# Side-chain replacements in a nanobody against a ribosome hibernation promoting factor

The target is a ribosome hibernation promoting factor from Planctomycetota, possibly a single domain of it. The site combines a β-sheet face with neighbouring loops and a helix.

Target sequence: MSALENITIVARHLEITEAIKNYALQKAQKIKKFFEWILQIQVTLDIDGDNSHRAEMIVSVSRGPAMVAVASNPDMYRSIDLVVDKIEAQLKKHKGKIQTKIVRRKKPSTTETEGLESGAGA

Starting nanobody: QVQLQESGGGLVQAGGSLRLSCAASGTTSRIDFMGWYRQAPGKERELVAGILSSGRTIYADSVKGRFTISRDNAKNTVYLQMNSLKPEDTAVYYCAVGVGGFTTDDDAADYWGQGTQVTVSS

In silico complex, binder last:
Amino acid sequence: MSALENITIVARHLEITEAIKNYALQKAQKIKKFFEWILQIQVTLDIDGDNSHRAEMIVSVSRGPAMVAVASNPDMYRSIDLVVDKIEAQLKKHKGKIQTKIVRRKKPSTTETEGLESGAGA
Amino acid sequence: QVQLQESGGGLVQAGGSLRLSCAASGTTSRIDFMGWYRQAPGKERELVAGILSSGRTIYADSVKGRFTISRDNAKNTVYLQMNSLKPEDTAVYYCAVGVGGFTTDDDAADYWGQGTQVTVSS
Repeated sequence: MSALENITIVARHLEITEAIKNYALQKAQKIKKFFEWILQIQVTLDIDGDNSHRAEMIVSVSRGPAMVAVASNPDMYRSIDLVVDKIEAQLKKHKGKIQTKIVRRKKPSTTETEGLESGAGA
Repeated sequence: QVQLQESGGGLVQAGGSLRLSCAASGTTSRIDFMGWYRQAPGKERELVAGILSSGRTIYADSVKGRFTISRDNAKNTVYLQMNSLKPEDTAVYYCAVGVGGFTTDDDAADYWGQGTQVTVSS
């Protein structure tokens, strides 16, 4: 299964190059692969002023509300980098909370390698 | 430079409804996020619902289907309709506004209301 199934890149009020779209997609794909509890990623790229490119990233997770980051910069690549960094920080904080609960429960059937994780990824 | 005026809290019996309002003033332009967080005694502040300038909404899992967030752009006012209230919804509800960038961390909003108490009796 491709990581692309649950990643959406949307442009509003501007046309984006394939280079920018692919950049956002690659960043989102890396995040999704690293944090297995991510369900969906939406990236919205917009313009909010003469020299202001807005990036919005919404990450749906298996537990809790979606995580959101918004940033603006004269350079769209920079806006994408900023939202990715902010989302990663939130995901790392969330990962710590999940790992604490998993350790206390110690339920073997959910951690066995018979392959729920590897079988889904291909 | 943003001032927030919250209203609509109070005491209600379980199963009842309340509508929270938060009006933002003093801004010259862009509000990237408007939403509500809540904090019960002894617990961490948590996101309840938010609406982004893109129109996208986010909700905590515990309130989906019962709470609806909406925004009146002409008044820069966000509303939280809370239906089917439960005792576990009892908390201080804080309006939160993000400008010039935003993340959903519990301390990341640029402006916060003073909080309004919602108490749901059984």

Numbering is sequential along each chain, not by an antibody scheme, and residues belong to the nanobody unless assigned to the target. All structures and binding outcomes are computer predictions rather than measurements. Each candidate is built on, and compared with, the best design so far, called the reference.

## Ser53Arg/Ile58Gly/Phe102Ile

In CDR2, Ser53 hydrogen-bonds to target Arg54 and Ile58 rests against target Ala66 and Val68. In CDR3, Phe102 pairs its backbone with target Val70. Under this variant, interaction is predicted to be strongly disfavoured. No reliable pose emerges. Arginine may repel target Arg54, while glycine removes a hydrophobic contact.

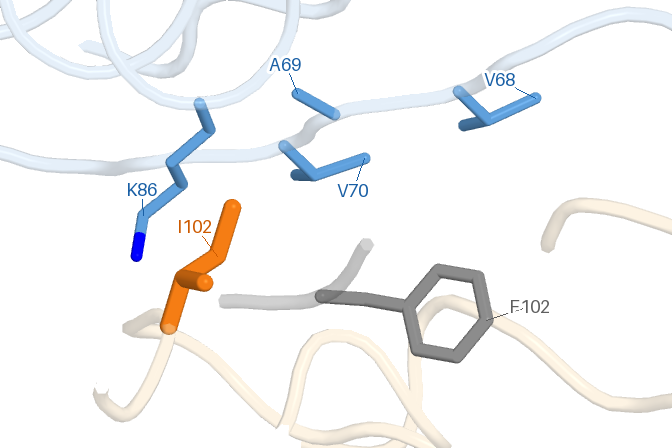
Phe102Ile superposed on the reference pose near target Val68, Ala69, Val70 and Lys86, with the old side chain gray, the new orange and target residues blue. Throughout, dashed lines are the polar contacts of just the one model drawn; the description keeps to bonds found in a majority of the models.

## Leu52Tyr/Ile58Trp/Asp105Arg

Leu52 of CDR2 lies against target Glu56, Ile58 and Val68, the nanobody's Ile58 against target Ala66 and Val68, and Asp105 of CDR3 against target Gln90. Assessed against the target, the variant shows a large loss in predicted affinity. Its placement is uncertain. The aromatics may crowd the sheet, and arginine faces a lysine-rich helix.

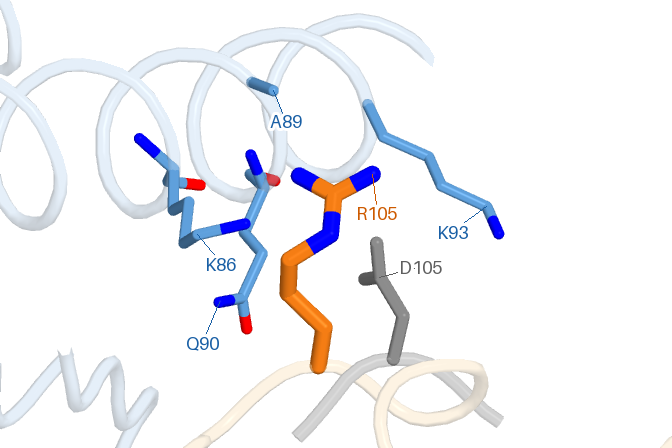
Asp105Arg superposed on the reference pose near target Lys86, Gln90 and Lys93.

## Phe102Leu/Thr104Val

Phe102 and Thr104 pair their backbones with target Val70 and Val68, like adjacent β-strands. Thr104 makes further hydrogen bonds to the backbone of target Val68 and to target Gln90. On this prediction, the replacements would make binding weaker. The pose is unresolved. Valine has threonine's shape without its hydroxyl, a plausible cost, although Leu102 may contribute.

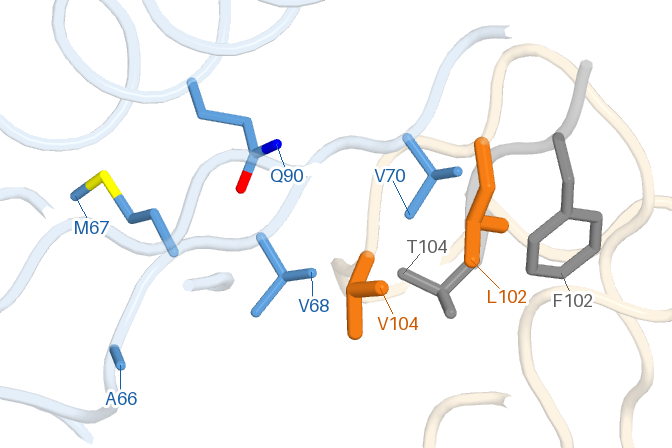
Thr104Val and Phe102Leu beside target Val68, Val70 and Gln90.

## Arg30Tyr/Leu52Pro/Asp105Leu

Arg30 of CDR1 forms a salt bridge with target Asp48, Leu52 sits on the sheet, and Asp105 touches target Gln90. The sequence containing these replacements is expected to bind much more loosely. It finds no dependable orientation. Tyrosine forfeits the salt bridge, and proline may distort CDR2.

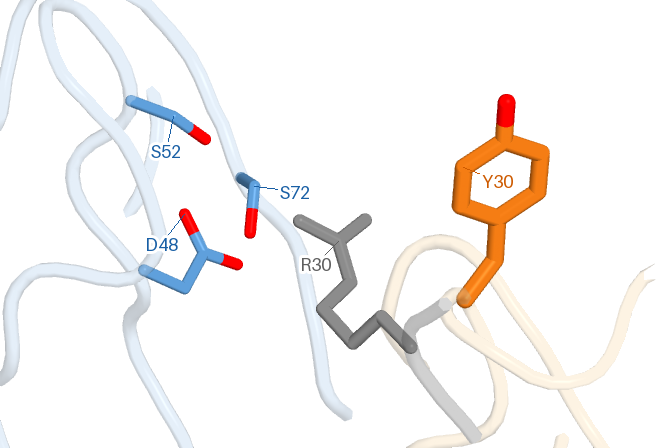
Arg30Tyr superposed on the reference pose near target Asp48.

## Leu52Phe/Thr104Leu

Leu52 and Thr104 both contact target Val68, the latter also through hydrogen bonds. The variant is predicted to bind the target far worse. No convincing complex forms. Both side chains grow around the same target residue, which may leave too little room, and the hydroxyl is lost.

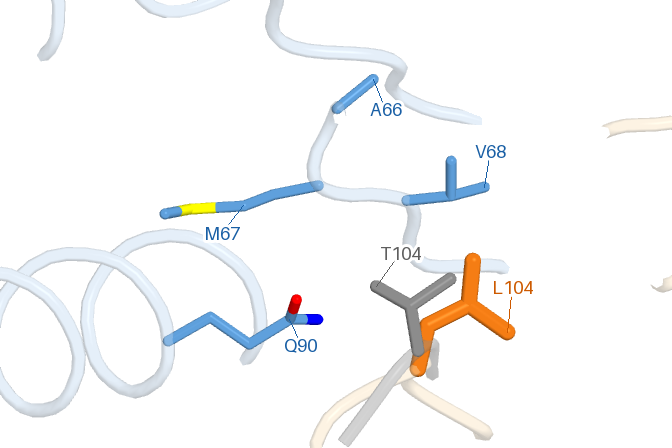
Thr104Leu beside target Ala66, Met67, Val68 and Gln90.

## Arg30His/Arg56Trp/Phe102Val

Arg30 bridges to target Asp48, and Phe102 pairs with target Val70. Arg56 of CDR2 hydrogen-bonds to target Gln42 and touches target Ile58. Under this variant, the modelled interaction is disfavoured.

His30 touches target Asp48 without a salt bridge, and Trp56 covers target Ile58, Ala66 and Val68. The pose shifts, so that Val102 pairs with target Ala69. Thr104 loses a hydrogen bond to target Val68, and framework Glu44 its bridge to target Lys97. The added hydrophobic contact apparently cannot repay this slip along the strand.

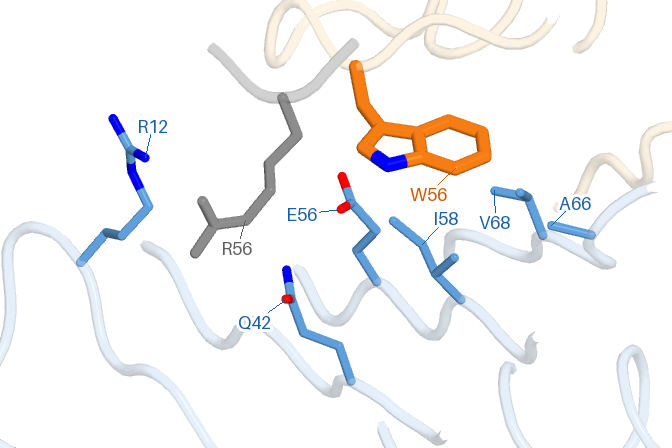
Arg56Trp among target Gln42, Ile58, Ala66 and Val68.

## Arg30Tyr/Arg56Glu/Thr104Trp

Arg30, Arg56 and Thr104 make polar contacts with target Asp48, Gln42 and Val68, respectively. Against the target, this variant gives a large loss in computed affinity. The model cannot place it reliably. Glutamate brings negative charge near target Glu56, and tryptophan is probably too bulky for the strand pairing.

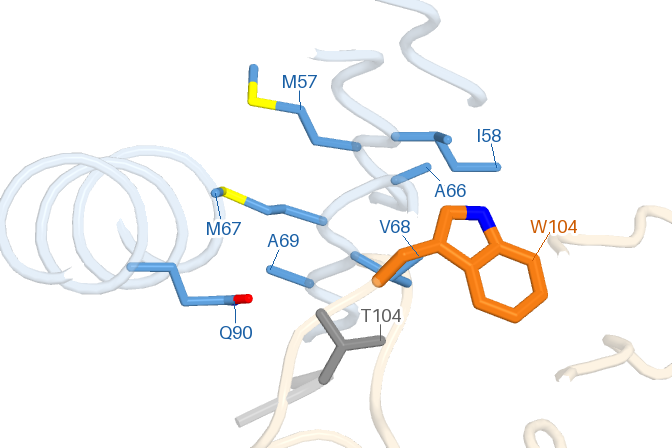
Thr104Trp superposed on the reference pose near target Met67, Val68 and Gln90.

## Tyr59Leu/Gly101Pro/Asp105Ser

Tyr59 of CDR2 grazes target Pro65, Gly101 of CDR3 brushes target Val70 and Ala71, and Asp105 meets target Gln90. On this prediction, the replacements would make binding much weaker. The docking is indeterminate. Proline, rigid and lacking an amide hydrogen, may disturb the adjacent backbone pairing.

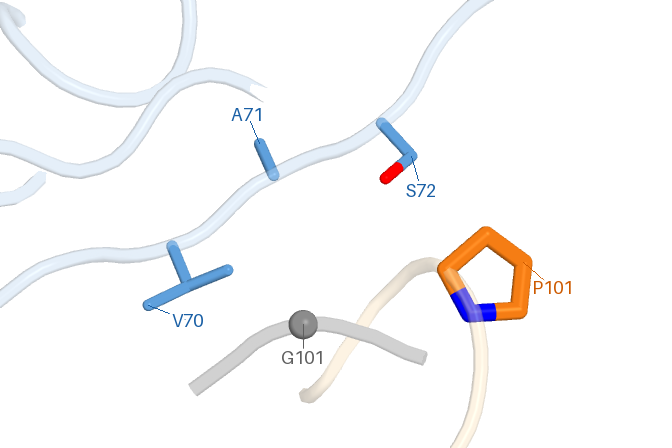
Gly101Pro superposed on the reference pose near target Val70, Ala71 and Ser72.

## Arg30Tyr/Phe102Leu/Asp106Gln

Arg30 bridges to target Asp48, Phe102 pairs with target Val70, and Asp106 of CDR3 lightly touches target Lys93. This sequence is predicted to bind far more loosely. With no trustworthy pose, the cause is uncertain, but two charges complementary to the target disappear along with the aromatic ring at 102.

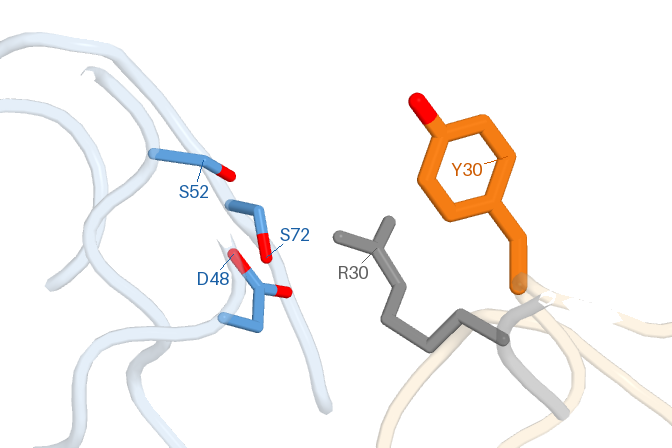
Arg30Tyr superposed on the reference pose beside target Asp48, Ser52 and Ser72.

## Ser54Arg/Gly101Thr/Thr103Ser

Ser54 of CDR2 hydrogen-bonds to target Glu56, Gly101 skims the strand, and Thr103 of CDR3 lies against target Ala69 and Lys86. The variant is computed to bind the target better, and becomes the reference.

Thr101 now contacts target Ala71 and Lys86, while Ser103 keeps its predecessor's partners. The nanobody's Arg54 lies against target Arg12 despite their like charges, and Ser53 loses its hydrogen bond. Threonine suits extended backbones and may fill space that glycine left empty, although its effect is not isolated.

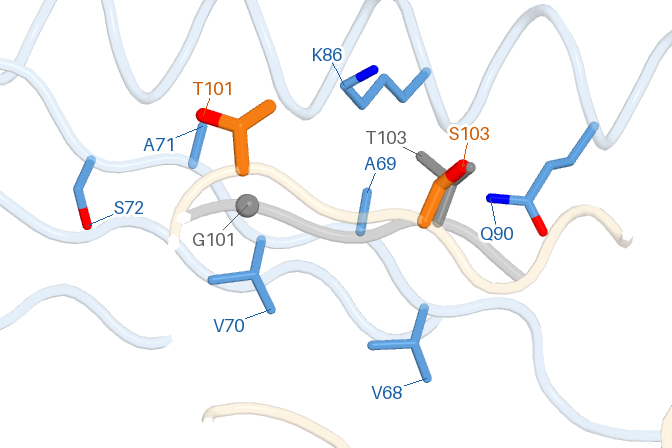
Thr103Ser and Gly101Thr near target Ala69, Ala71 and Lys86, with the earlier binder superposed on the candidate's pose.

## Tyr59Ile/Phe102Gln

Tyr59 lies at the fringe of target Pro65, and Phe102 pairs with target Val70. Under this variant, the computed interaction is heavily disfavoured. No clear binding mode remains. Glutamine could make the same backbone bonds, which suggests that one or both aromatic rings matter, perhaps by supporting loop shape.

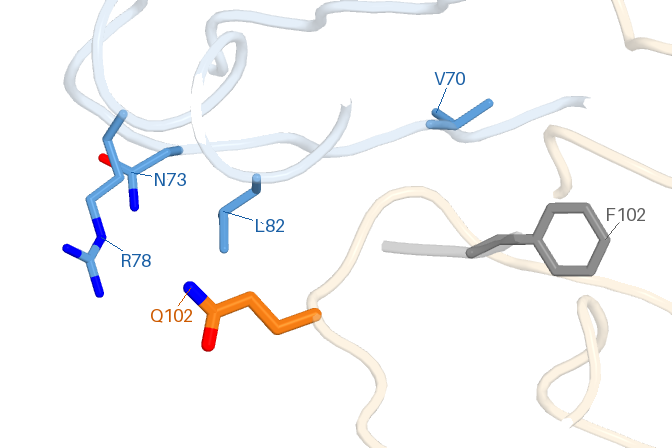
Phe102Gln superposed on the reference pose near target Val70.

## Asp107Gly/Ala108Gly

In CDR3, Asp107 forms a salt bridge with target Lys93, whereas Ala108 has no persistent target contact. The variant registers a gain in predicted affinity, and both replacements are carried forward.

Neither glycine engages the target steadily, and Leu52 loses contact with target Ile58, so the contacts do not explain the gain. Flexibility may help the loop settle. In the new reference, Asp105 bridges to target Lys93.

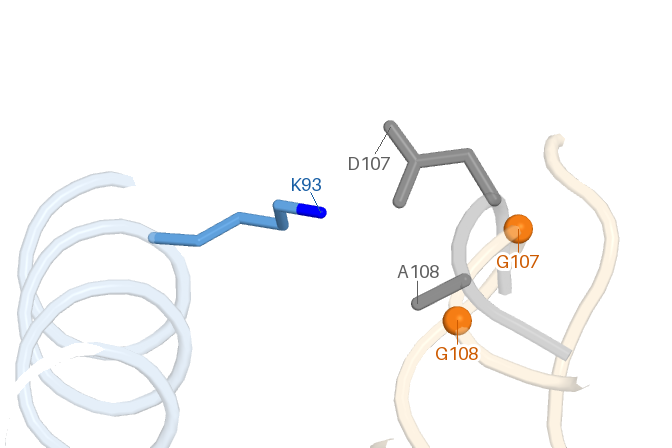
Asp107Gly and Ala108Gly with target Lys93.

## Thr104Ile/Asp105Lys

Thr104 hydrogen-bonds to target Val68, and Asp105 engages target Gln90 and Lys93. On this prediction, the pair would weaken binding greatly.

Ile104 keeps the backbone pairing but loses the additional hydrogen bond, and Lys105 touches target Gln90 without a salt bridge. Asp106 takes over target Lys93 and Ser103 bonds to target Gln90, apparently without compensating. The missing hydroxyl and reversed charge are both plausible causes.

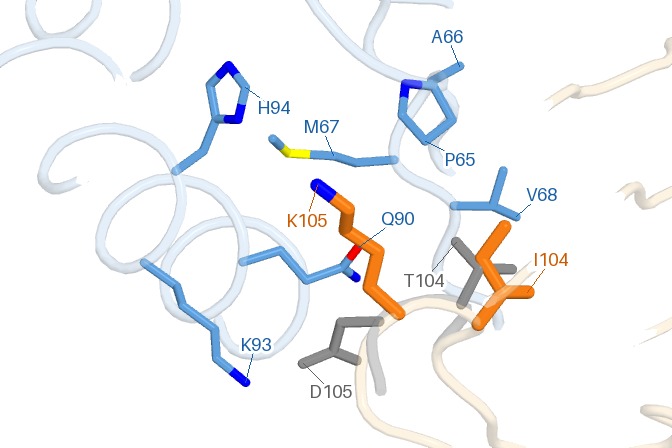
Thr104Ile and Asp105Lys near target Val68, Gln90 and Lys93.

## Gly100Phe/Thr104Arg/Asp105Glu

Gly100 of CDR3 passes lightly over target Val70, Ala71 and Ser72. Thr104 holds target Val68, and Asp105 target Lys93. The resulting sequence is modelled as binding much more loosely. Its pose is undefined. Glutamate preserves the charge, so added bulk along the strand seems the likelier problem.

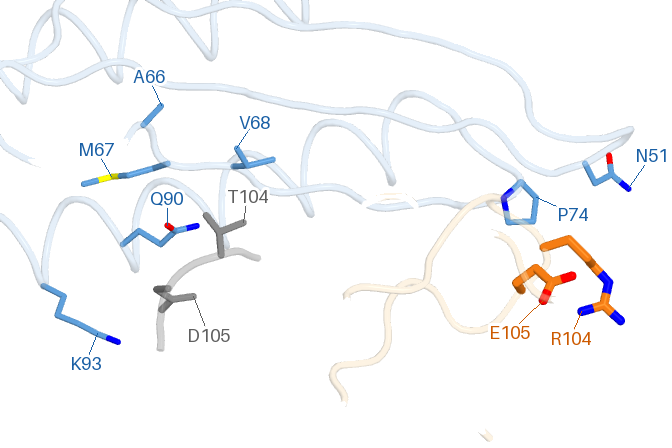
Thr104Arg and Asp105Glu superposed on the reference pose near target Val68, Gln90 and Lys93.

## Arg54Asn/Thr101Asp

The nanobody's Arg54 sits near target Arg12, while Thr101 touches target Ala71 and hydrogen-bonds to the backbone of target Ser72. The variant is expected to bind the target far worse.

Asn54 makes no lasting contact, whereas Asp101 keeps both of threonine's. The contacts hardly explain so large a loss. Arginine's reach may matter, or aspartate may be costly to bury.

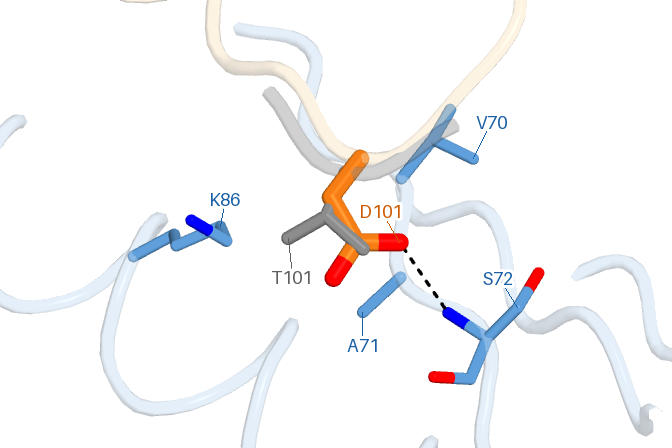
Thr101Asp beside target Ala71, Ser72 and Lys86.

## Asp32Phe/Arg54Asn/Phe102Tyr

Asp32 of CDR1 bridges to target Arg54, the nanobody's Arg54 neighbours target Arg12, and Phe102 both pairs with and rests on target Val70. Under this variant, interaction is predicted to be greatly disfavoured. No credible pose results. Removing the salt bridge is a plausible cause, though Asn54 and the tyrosine hydroxyl may share the blame.

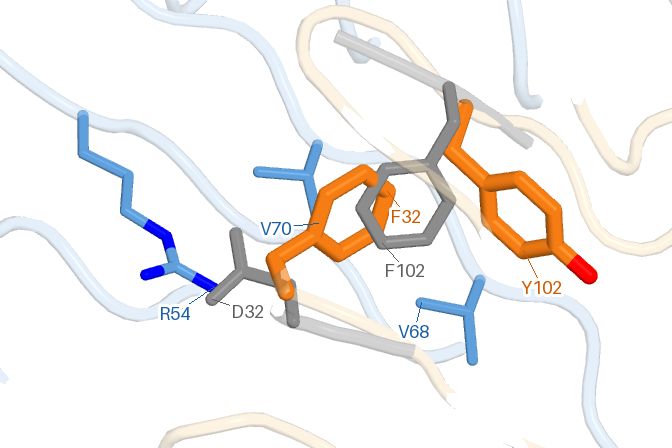
Phe102Tyr and Asp32Phe with target Arg54, Val68 and Val70.

## Ser29Gln/Arg56Ile/Val99Leu

Ser29 of CDR1 and Val99 of CDR3 have no regular target contact, while Arg56 leans on target Ile58. Against the target, the variant shows a gain in modelled affinity and becomes the reference.

Gln29 and Leu99 also lack steady contacts, and Ile56 only grazes target Ile58. Elsewhere, Arg54 gains a hydrogen bond to target Thr44, Gly100 bonds to target Ser72, and Ile58 regains target Val68. The benefit therefore seems indirect, perhaps from better seating of the loops.

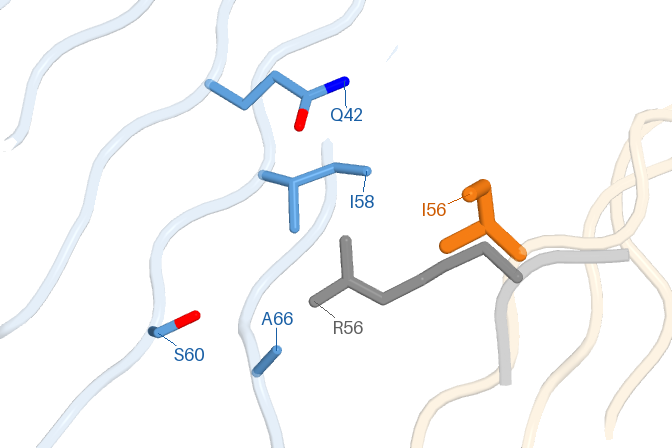
Arg56Ile near target Gln42, Ile58, Ser60 and Ala66.

## Ile56Met/Ile58Trp/Phe102Val

Ile56 brushes target Ile58, the nanobody's Ile58 covers target Ala66 and Val68, and Phe102 lies along target Val70. On this prediction, the replacements would make binding far weaker. The complex cannot be modelled with confidence. Tryptophan may overfill its patch, while valine offers less surface than phenylalanine.

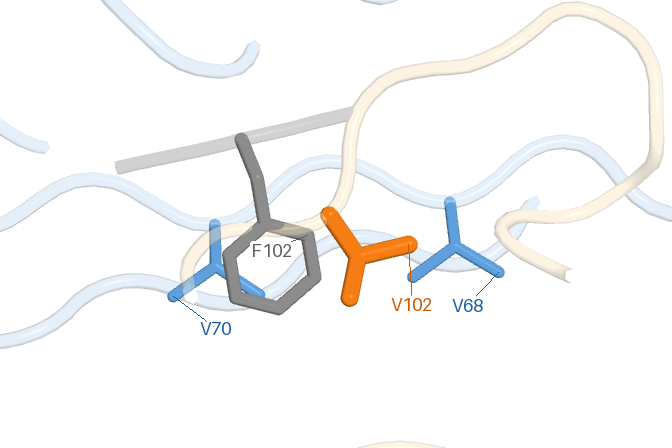
Phe102Val beside target Val68 and Val70.

## The final design and the target's preferences

The best design combines Ser54Arg/Gly101Thr/Thr103Ser, Asp107Gly/Ala108Gly and Ser29Gln/Arg56Ile/Val99Leu. It is predicted to bind far better than the start, with a confidently modelled interface.

Final nanobody: QVQLQESGGGLVQAGGSLRLSCAASGTTQRIDFMGWYRQAPGKERELVAGILSRGITIYADSVKGRFTISRDNAKNTVYLQMNSLKPEDTAVYYCAVGLGTFSTDDGGADYWGQGTQVTVSS

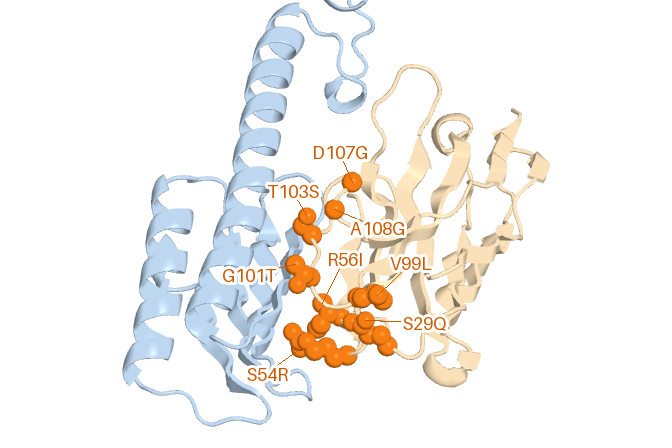
The final complex, with the target pale blue, the nanobody pale orange and side chains that differ from the start as orange spheres.

The predictions favour a CDR3 that runs along the target strand from Val68 to Ser72. This segment carries glycine at 100, small hydroxyl side chains at 101, 103 and 104, and phenylalanine at 102. Every candidate replacing Phe102 or Thr104 fares worse, although always alongside other replacements. Beside the strand, the predictions favour medium aliphatic side chains, with Leu52 on the sheet, Ile58 on target Ala66 and Val68, and framework Leu47 on target Pro65.

Complementary charges surround this core. Arg30 meets target Asp48, Asp32 target Arg54, Glu44 target Lys97, and Asp105 target Lys93. The nanobody's Arg54 reaches target Glu56 and Thr44, despite nearby target arginines. Isoleucine at 56 and glycines at 107 and 108 accompany predicted gains with little direct contact.

The predictions argue against aromatics at 52 and 58, proline at 52 or 101, loss of the hydroxyl or added bulk at 104, positive charge at 105, and removal of the CDR1 salt bridges. Because the replacements come in groups, these preferences are inferences about individual positions.